# Reshaping a minibinder against glutathione S-transferase

The target was glutathione S-transferase: MITLYTFGPQFGLPDPSPFVMKAQVLLTMSGLPFTTDTRGFRKAPKGKLPYLRDGETVVADSTLIRWHLERAHGIDFDAGYGPAETAIGWAVEKMLEDHLYWAIVHARWVDDANFARGPANFFKAVPAPVRPLVEAIIRRKVRGNLHAHGLGRHDRPTIEALGLRSIAALGDILGDRPHLLGRSPSGADATAYAFVAATLCPVFETPLREAVAGLPNLVAYEARMRERYFAGSAAA

The starting minibinder was: RRRRLERLVRRIMDAVYAFASRRLRRLERDDDDDDDDSQSERRSIAFLLFLLYNFLDTKSFDDFFNDAFDDDDDERRRR

The two are predicted to dock like this:
């Protein structure tokens, strides 16, 4: 039995983390039976979600989860595609995971209005007298992470411009195709969907969201992928 | 002075973690009623605990205070 450990639905998304959404799509693509569990955060390896349990094996990191499913269960997420196509998939995944991700973090956590719309809700369980202090401490940690990455060393207009460039690139690479690499889904579609969905998150008001909403192919792609991979969760 | 501040921040965040953990366990014990507000509150507290846990990890805690005293190089290495 495979268990995927997640944060759970939030912000009108299947999960607030694009990495969790990616793992959910990968598992659905695999056809393997699995359950999700929102109570495993205390035992998360390296303090990370998502992770999965597959029998005695525990795997953290969404890329390593993909590799585990390929190795242990014989899943070929890129069936029908050659090395050049799968290299493009990998490059797109890294653009999204290692660069666009941080622009999304900046938009959600650093902007006061968007913080109030979304992440501030996580802190409602903090006793009111100390809540502003705890929020400030965590937001400073988030700014430190952004600075360490490098993106957070730019001013806001520059951060937004870089994120918009990544969205434009994703839109151009998808083009009019139904999936990132062609007619059939590939493993990189799990990542592409997750980041399009995270950027379109209805809770936030950002230039990134406006850019995706202005690209009809990405909007249609999100809806197509959501119906294909998350229609069963909407039944709950 | 820096050590005093570090200990104070650690104590506050540990206390908040313990408080939020007890609140989550109470919600889990009482959650025979599967309404969306109760489930949403449980998930939000779990996310809060995740954030606090990662902040309180020894390496992350040290990096926070190094960054507060203008030591950015350690933050880059953590990626």
């Amino acid at each position: 039995m495979i268990t995927l450990y997640t944060f759970g639905p939030q912000f009108g998304l299947p999960d607030p983390s694009p990495f969790v959404m990616k793992a959910q799509v990968l598992l659905t693509m695999s056809g393997l039976p699995f359950t999700t569990d929102t109570r495993g955060f205390r035992k998360a390896p390296k303090g990370k979600l998502p992770y999965l349990r597959d029998g005695e094996t525990v795997v953290a990191d969404s890329t390593l989860i993909r590799w585990h499913l390929e190795r242990a269960h014989g899943i070929d997420f890129d069936a029908g595609y050659g090395p050049a196509e799968t290299a493009i998939g990998w490059a797109v995944e890294k653009m999204l995971e290692d660069h666009l991700y941080w622009a999304i973090v900046h938009a959600r956590w650093v902007d006061d209005a968007n913080f109030a719309r979304g992440p501030a809700n996580f802190f409602k369980a903090v006793p009111a007298p100390v809540r502003p202090l705890v929020e400030a401490i965590i937001r400073r940690k988030v700014r430190g992470n952004l600075h360490a990455h490098g993106l957070g060393r730019h001013d806001r207009p520059t951060i937004e411009a870089l994120g918009l460039r990544s969205i434009a690139a994703l839109g151009d690479i998808l083009g009019d195709r139904p999936h990132l690499l062609g007619r059939s889904p590939s493993g990189a579609d799990a990542t592409a969907y997750a980041f399009v969905a995270a950027t379109l998150c209805p809770v936030f008001e950002t230039p990134l969201r406006e850019a995706v909403a202005g690209l009809p192919n990405l909007v249609a792609y999100e809806a197509r992928m959501r119906e294909r991979y998350f229609a069963g969760s909407a039944a709950a | 002075r820096r050590r005093r501040l570090e200990r104070l921040v650690r104590r506050i965040m540990d206390a908040v973690y313990a408080f939020a953990s007890r609140r989550l366990r109470r919600l889990e014990r009482d959650d025979d009623d599967d309404d969306d507000d109760s489930q949403s509150e449980r998930r939000s507290i779990a996310f809060l605990l995740f954030l606090l846990y990662n902040f309180l990890d020894t390496k992350s805690f040290d990096d926070f205070f190094n960054d507060a005293f203008d030591d950015d190089d350690d933050e880059r290495r953590r990626r």

All structures and binding outcomes here were estimated by computation, and none was measured.

## The hydrophobic face of helix 2

The variant L24I, F55R, R79K was predicted to be very harmful relative to the starting baseline. Binder Phe55 had rested against target Ile137, Ile138 and Lys141. Arginine lost Ile137 and placed a positive charge beside the lysine, a plausible source of the penalty. Binder Ile24 still met target Phe41, while position 79 had no steady partner.

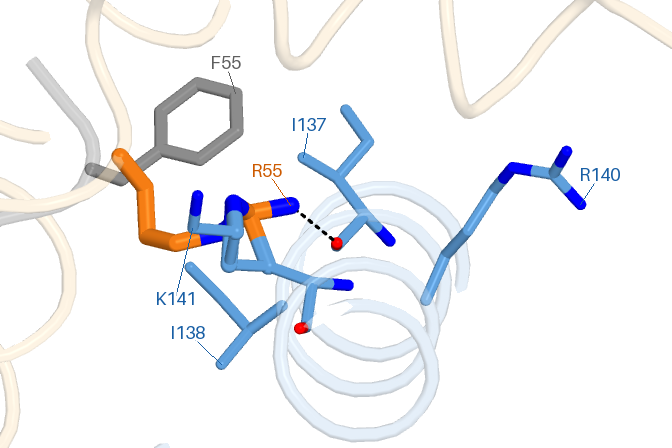
F55R, with the old side chain gray, the new one orange, and target Ile137, Ile138, Arg140 and Lys141 blue. In every panel, a dashed line is a polar contact in that particular model; the text goes by what most predictions agree on, which may be fewer bonds.

L48Q with R76E was expected to give a far weaker binder. Binder Leu48 had nestled against target Phe123 and Val126, whereas Arg76 in helix 3 made no lasting contact. The variant could not be placed reliably, perhaps because polar glutamine suited that greasy patch poorly.

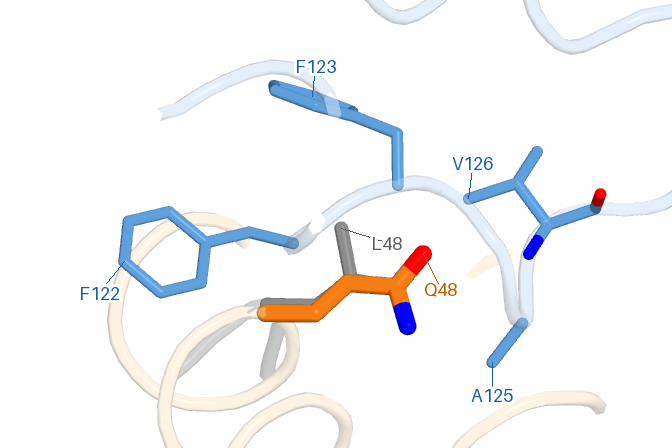
L48Q beside target Phe122, Phe123, Ala125 and Val126.

Combining L52S, R78Y and R79L was predicted to be severely harmful, and left the binding position uncertain. Binder Leu52 had only grazed target Val134, and the two terminal arginines had no stable partners, so the contacts did not explain the loss.

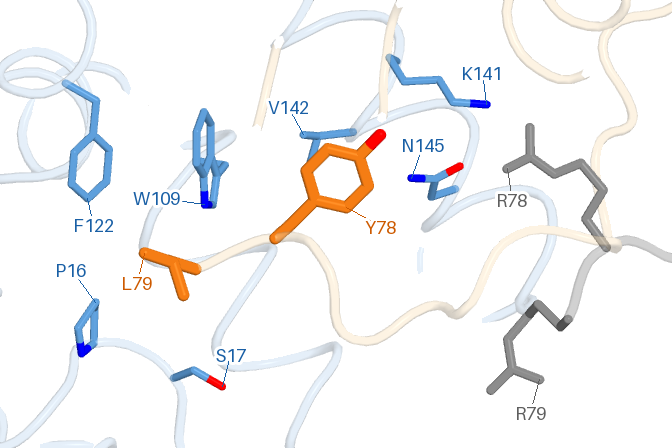
R78Y and R79L overlaid on the baseline pose, with target residues including Trp109, Phe122 and Lys141.

The pair L49I and R79I was predicted to be harmless but offered no gain, and was not kept. Binder Ile49 covered target Phe41 as leucine had, suggesting room for either hydrophobic shape. Binder position 79 remained unengaged.

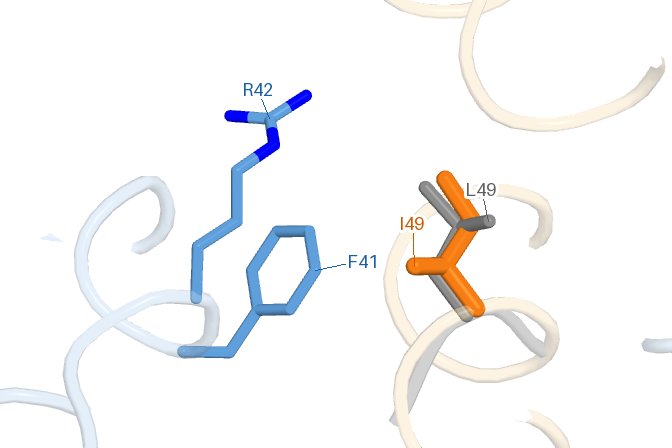
L49I beside target Phe41 and Arg42.

## The flanking helices and their neighbours

A weaker binder was expected from V16L, I45V and E75I. Binder Leu16 kept target Val126 and reached Val134, the shorter Val45 in helix 2 nearly lost target Ala125, and position 75 stayed free. The binder also shifted, losing a salt bridge to target Arg39 and a hydrogen bond to Gln10, which may have outweighed the added packing.

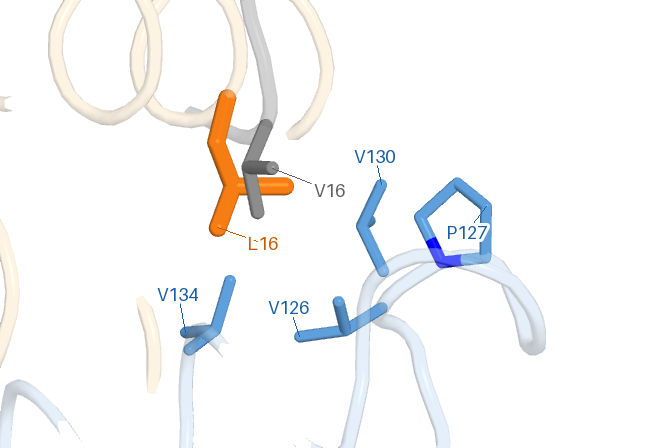
V16L among target Val126, Pro127, Val130 and Val134.

L24A together with F64Y was predicted to be harmful. Trimming binder Leu24 removed its contact with target Phe41. In helix 3, Tyr64 gained a backbone hydrogen bond to target Arg140 but gave up Ile137. Either loss of hydrophobic contact could have mattered, as could the broken salt bridge between binder Glu28 and target Arg39.

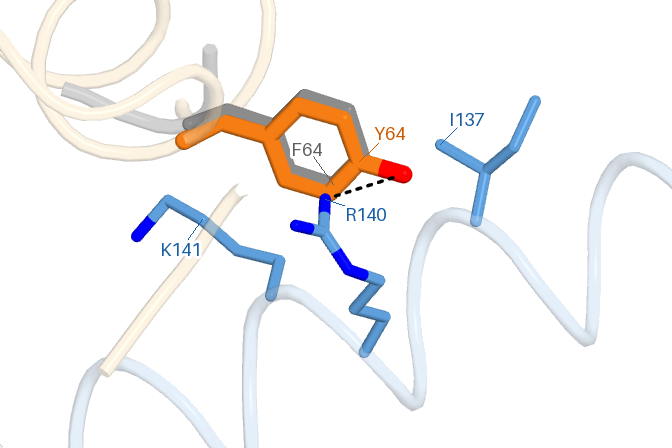
F64Y beside target Ile137, Arg140 and Lys141.

The variant carrying S44I, F64D and E75K was expected to bind more weakly. Binder Ile44 still touched target Phe122 but could not reproduce serine's hydrogen bond to Gln10. Binder Asp64 abandoned target Ile137, Arg140 and Lys141, despite a charge complementary to the latter two. Position 75 stayed uninvolved, leaving two likely causes that could not be separated.

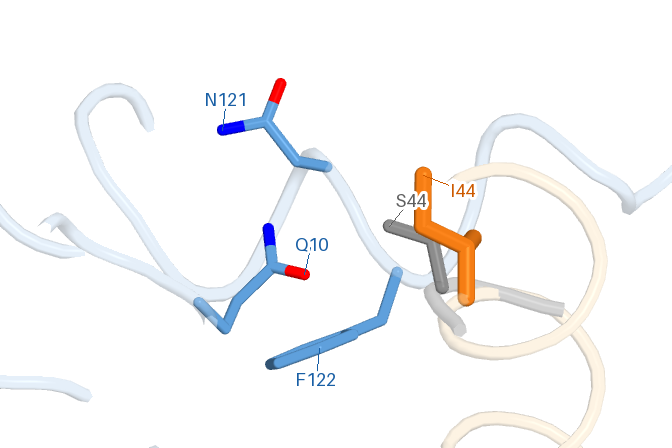
S44I near target Gln10, Asn121 and Phe122.

## Helix 2 between the target's loops and helices

Y53Q with D63K was predicted to be helpful, and this variant became the baseline. Binder Tyr53 had lacked a steady partner, but glutamine lay against target Phe41 and Arg42 and hydrogen-bonded to the Phe41 backbone. Binder position 63 merely traded a glancing contact with target Lys141 for one with Ala148. An amide suits exposed loop backbone, although neither mutation was tested alone.

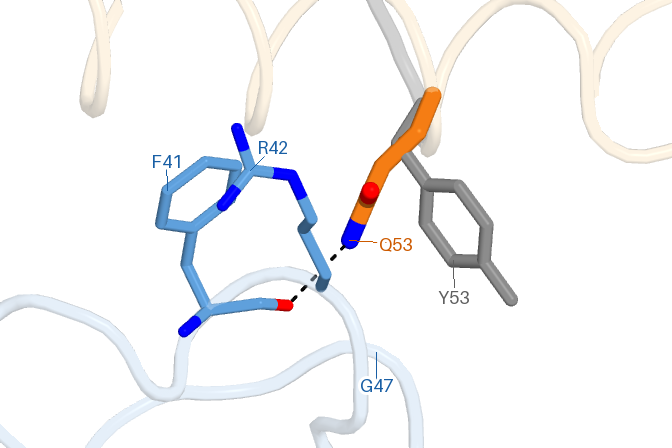
Y53Q beside target Phe41, Arg42 and Gly47.

Adding S44N and A46R was predicted to be neutral, so the baseline stood. Binder Asn44 preserved the hydrogen bond to target Gln10 and also touched Asn121. Binder Arg46 kept alanine's contact with target Phe41 and hydrogen-bonded to Thr38, but approached the positive Arg39. Repulsion may have offset the new contacts.

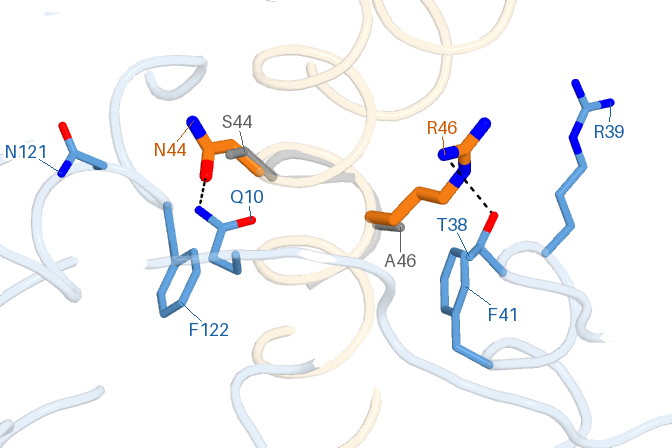
S44N and A46R with target Gln10, Thr38, Arg39, Phe41 and Asn121.

R23H and F55Y were expected to leave binding about the same and were not adopted. Binder Tyr55 retained target Ile137, Ile138 and Lys141, suggesting that a large aromatic ring fitted here with or without a hydroxyl. Binder position 23 only skimmed target Ala125, before and after.

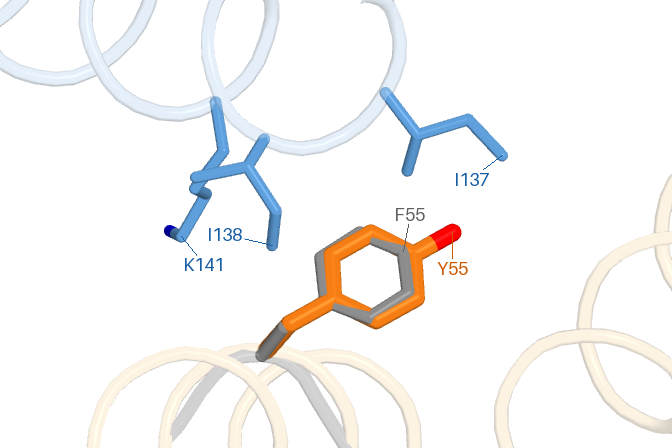
F55Y against target Ile137, Ile138 and Lys141.

The combination R43K, F47L and K63G was predicted to be harmful. Binder Lys43 kept the hydrogen bond to the backbone of target Pro9 but lost Gly8. Binder Leu47 held target Phe7 and Phe122 but lost Pro16. Glycine at binder position 63 gave up a faint contact and may have loosened helix 3, so several small losses could have added up.

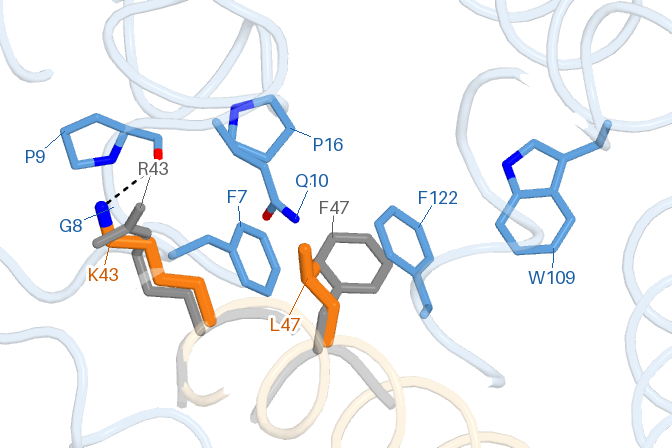
F47L and R43K with target Phe7, Gly8, Pro9, Pro16 and Phe122.

With F19I and L48Y, the design was expected to be a much weaker binder. Binder Ile19 still met target Pro127, and binder Tyr48 added target Phe122 and Val134 to leucine's partners. The contacts alone did not explain the drop, though tyrosine may have been too bulky or polar for this hydrophobic site.

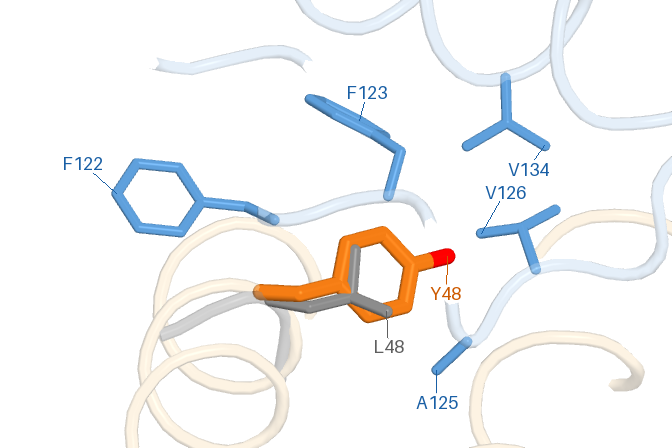
L48Y among target Phe122, Phe123, Val126 and Val134.

## The rim and centre of the interface

S40L, A46R and A68L were together predicted to be helpful, and all entered the baseline. Binder Leu40 newly brushed target Pro9 and Gln10, while binder Leu68 settled against target Arg140, which alanine had scarcely reached. Binder Arg46 again bonded to target Thr38, and binder Tyr17 gained a hydrogen bond to target Arg42. Since A46R had brought no gain alongside S44N, the leucines may have contributed, but no mutation was isolated.

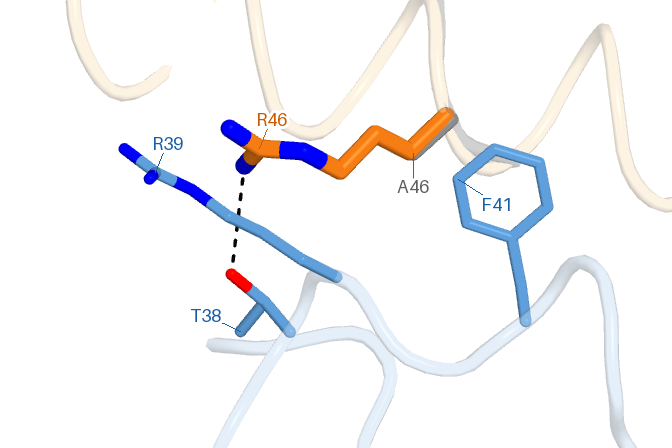
A46R beside target Thr38, Arg39 and Phe41.

On this baseline, S44N with F47M was predicted to be harmless, though it was not carried forward. Binder Asn44 again kept the bond to target Gln10. Binder Met47 contacted target Phe7 and Phe122, as phenylalanine now did. Leucine had reached the same pair in a variant that fared worse, so shape or the accompanying mutations may have made the difference.

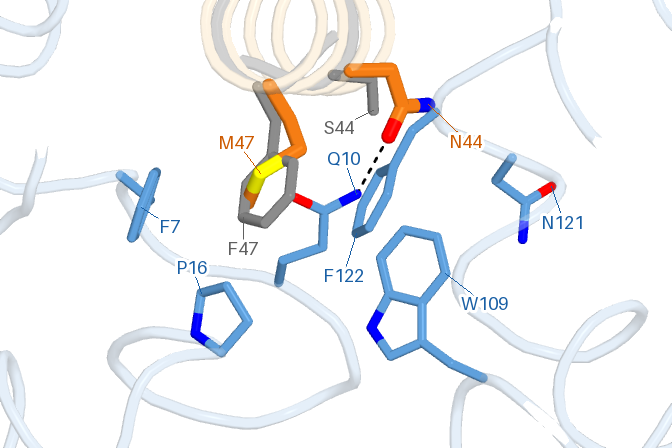
F47M and S44N with target Phe7, Gln10, Asn121 and Phe122.

The mutations L24F, L40T and D72S were expected to weaken binding. Binder position 24 stayed at the fringe of target Arg42, and position 72 remained free. Binder Thr40 lost leucine's light touch on target Pro9 and Gln10, and other helix 2 contacts with target Gly8, Arg39 and Ala125 disappeared. That helix may have sat less snugly.

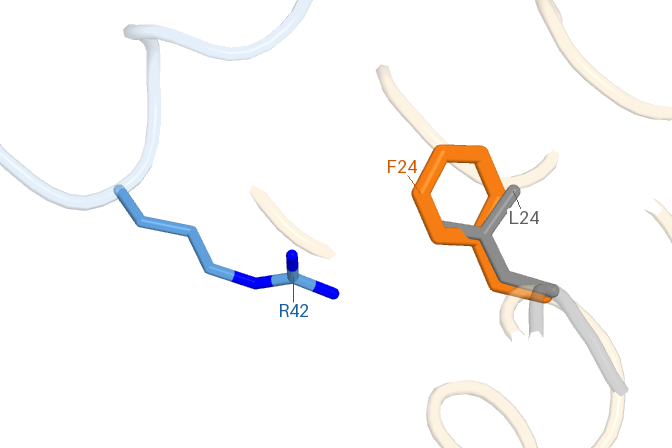
L24F near target Arg42.

I45Q, R46N and F55H were predicted to be strongly harmful as a set, leaving the baseline unchanged. Binder Gln45 kept target Ala125, while binder Asn46 bonded to the backbone of target Thr38 but left Arg39. Binder His55 retained only target Lys141. Its loss of both isoleucines echoed F55R, again suggesting that this patch preferred a large hydrophobic ring.

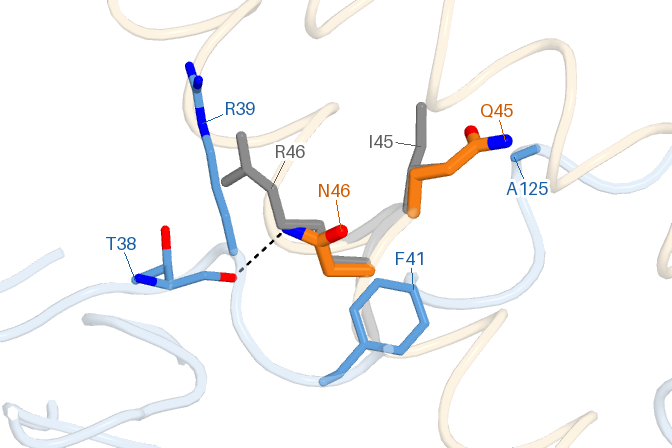
R46N and I45Q with target Thr38, Arg39, Phe41 and Ala125.

## The interface as a whole

The best design carried S40L, A46R, Y53Q, D63K and A68L, and was expected to be a stronger binder than the start, with a confidently modelled interface: RRRRLERLVRRIMDAVYAFASRRLRRLERDDDDDDDDSQLERRSIRFLLFLLQNFLDTKSFDKFFNDLFDDDDDERRRR

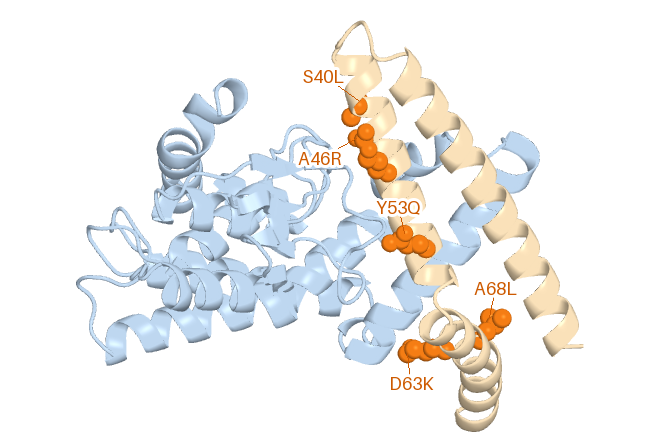
The final complex, with the target pale blue, the binder pale orange and the changed side chains as orange spheres.

The predictions favored a hydrophobic face on binder helix 2: phenylalanine or methionine at 47 against target Phe7 and Phe122, leucine at 48 against Phe123 and Val126, leucine or isoleucine at 49 against Phe41, and phenylalanine or tyrosine at 55 against Ile137 and Ile138. Binder Phe64 supported this face, as did Met13, Phe50 and Leu51, which were never varied.

Around it, they favored hydrogen bonds to the target's loops from binder Arg43, Ser44 or Asn44, Arg46 and Gln53, with leucines at 40 and 68 on the rim. They disfavored variants with glutamine or tyrosine at 48, arginine or histidine at 55, serine at 52, or tyrosine or aspartate at 64. Because every variant combined mutations, these preferences for individual positions remained inferences.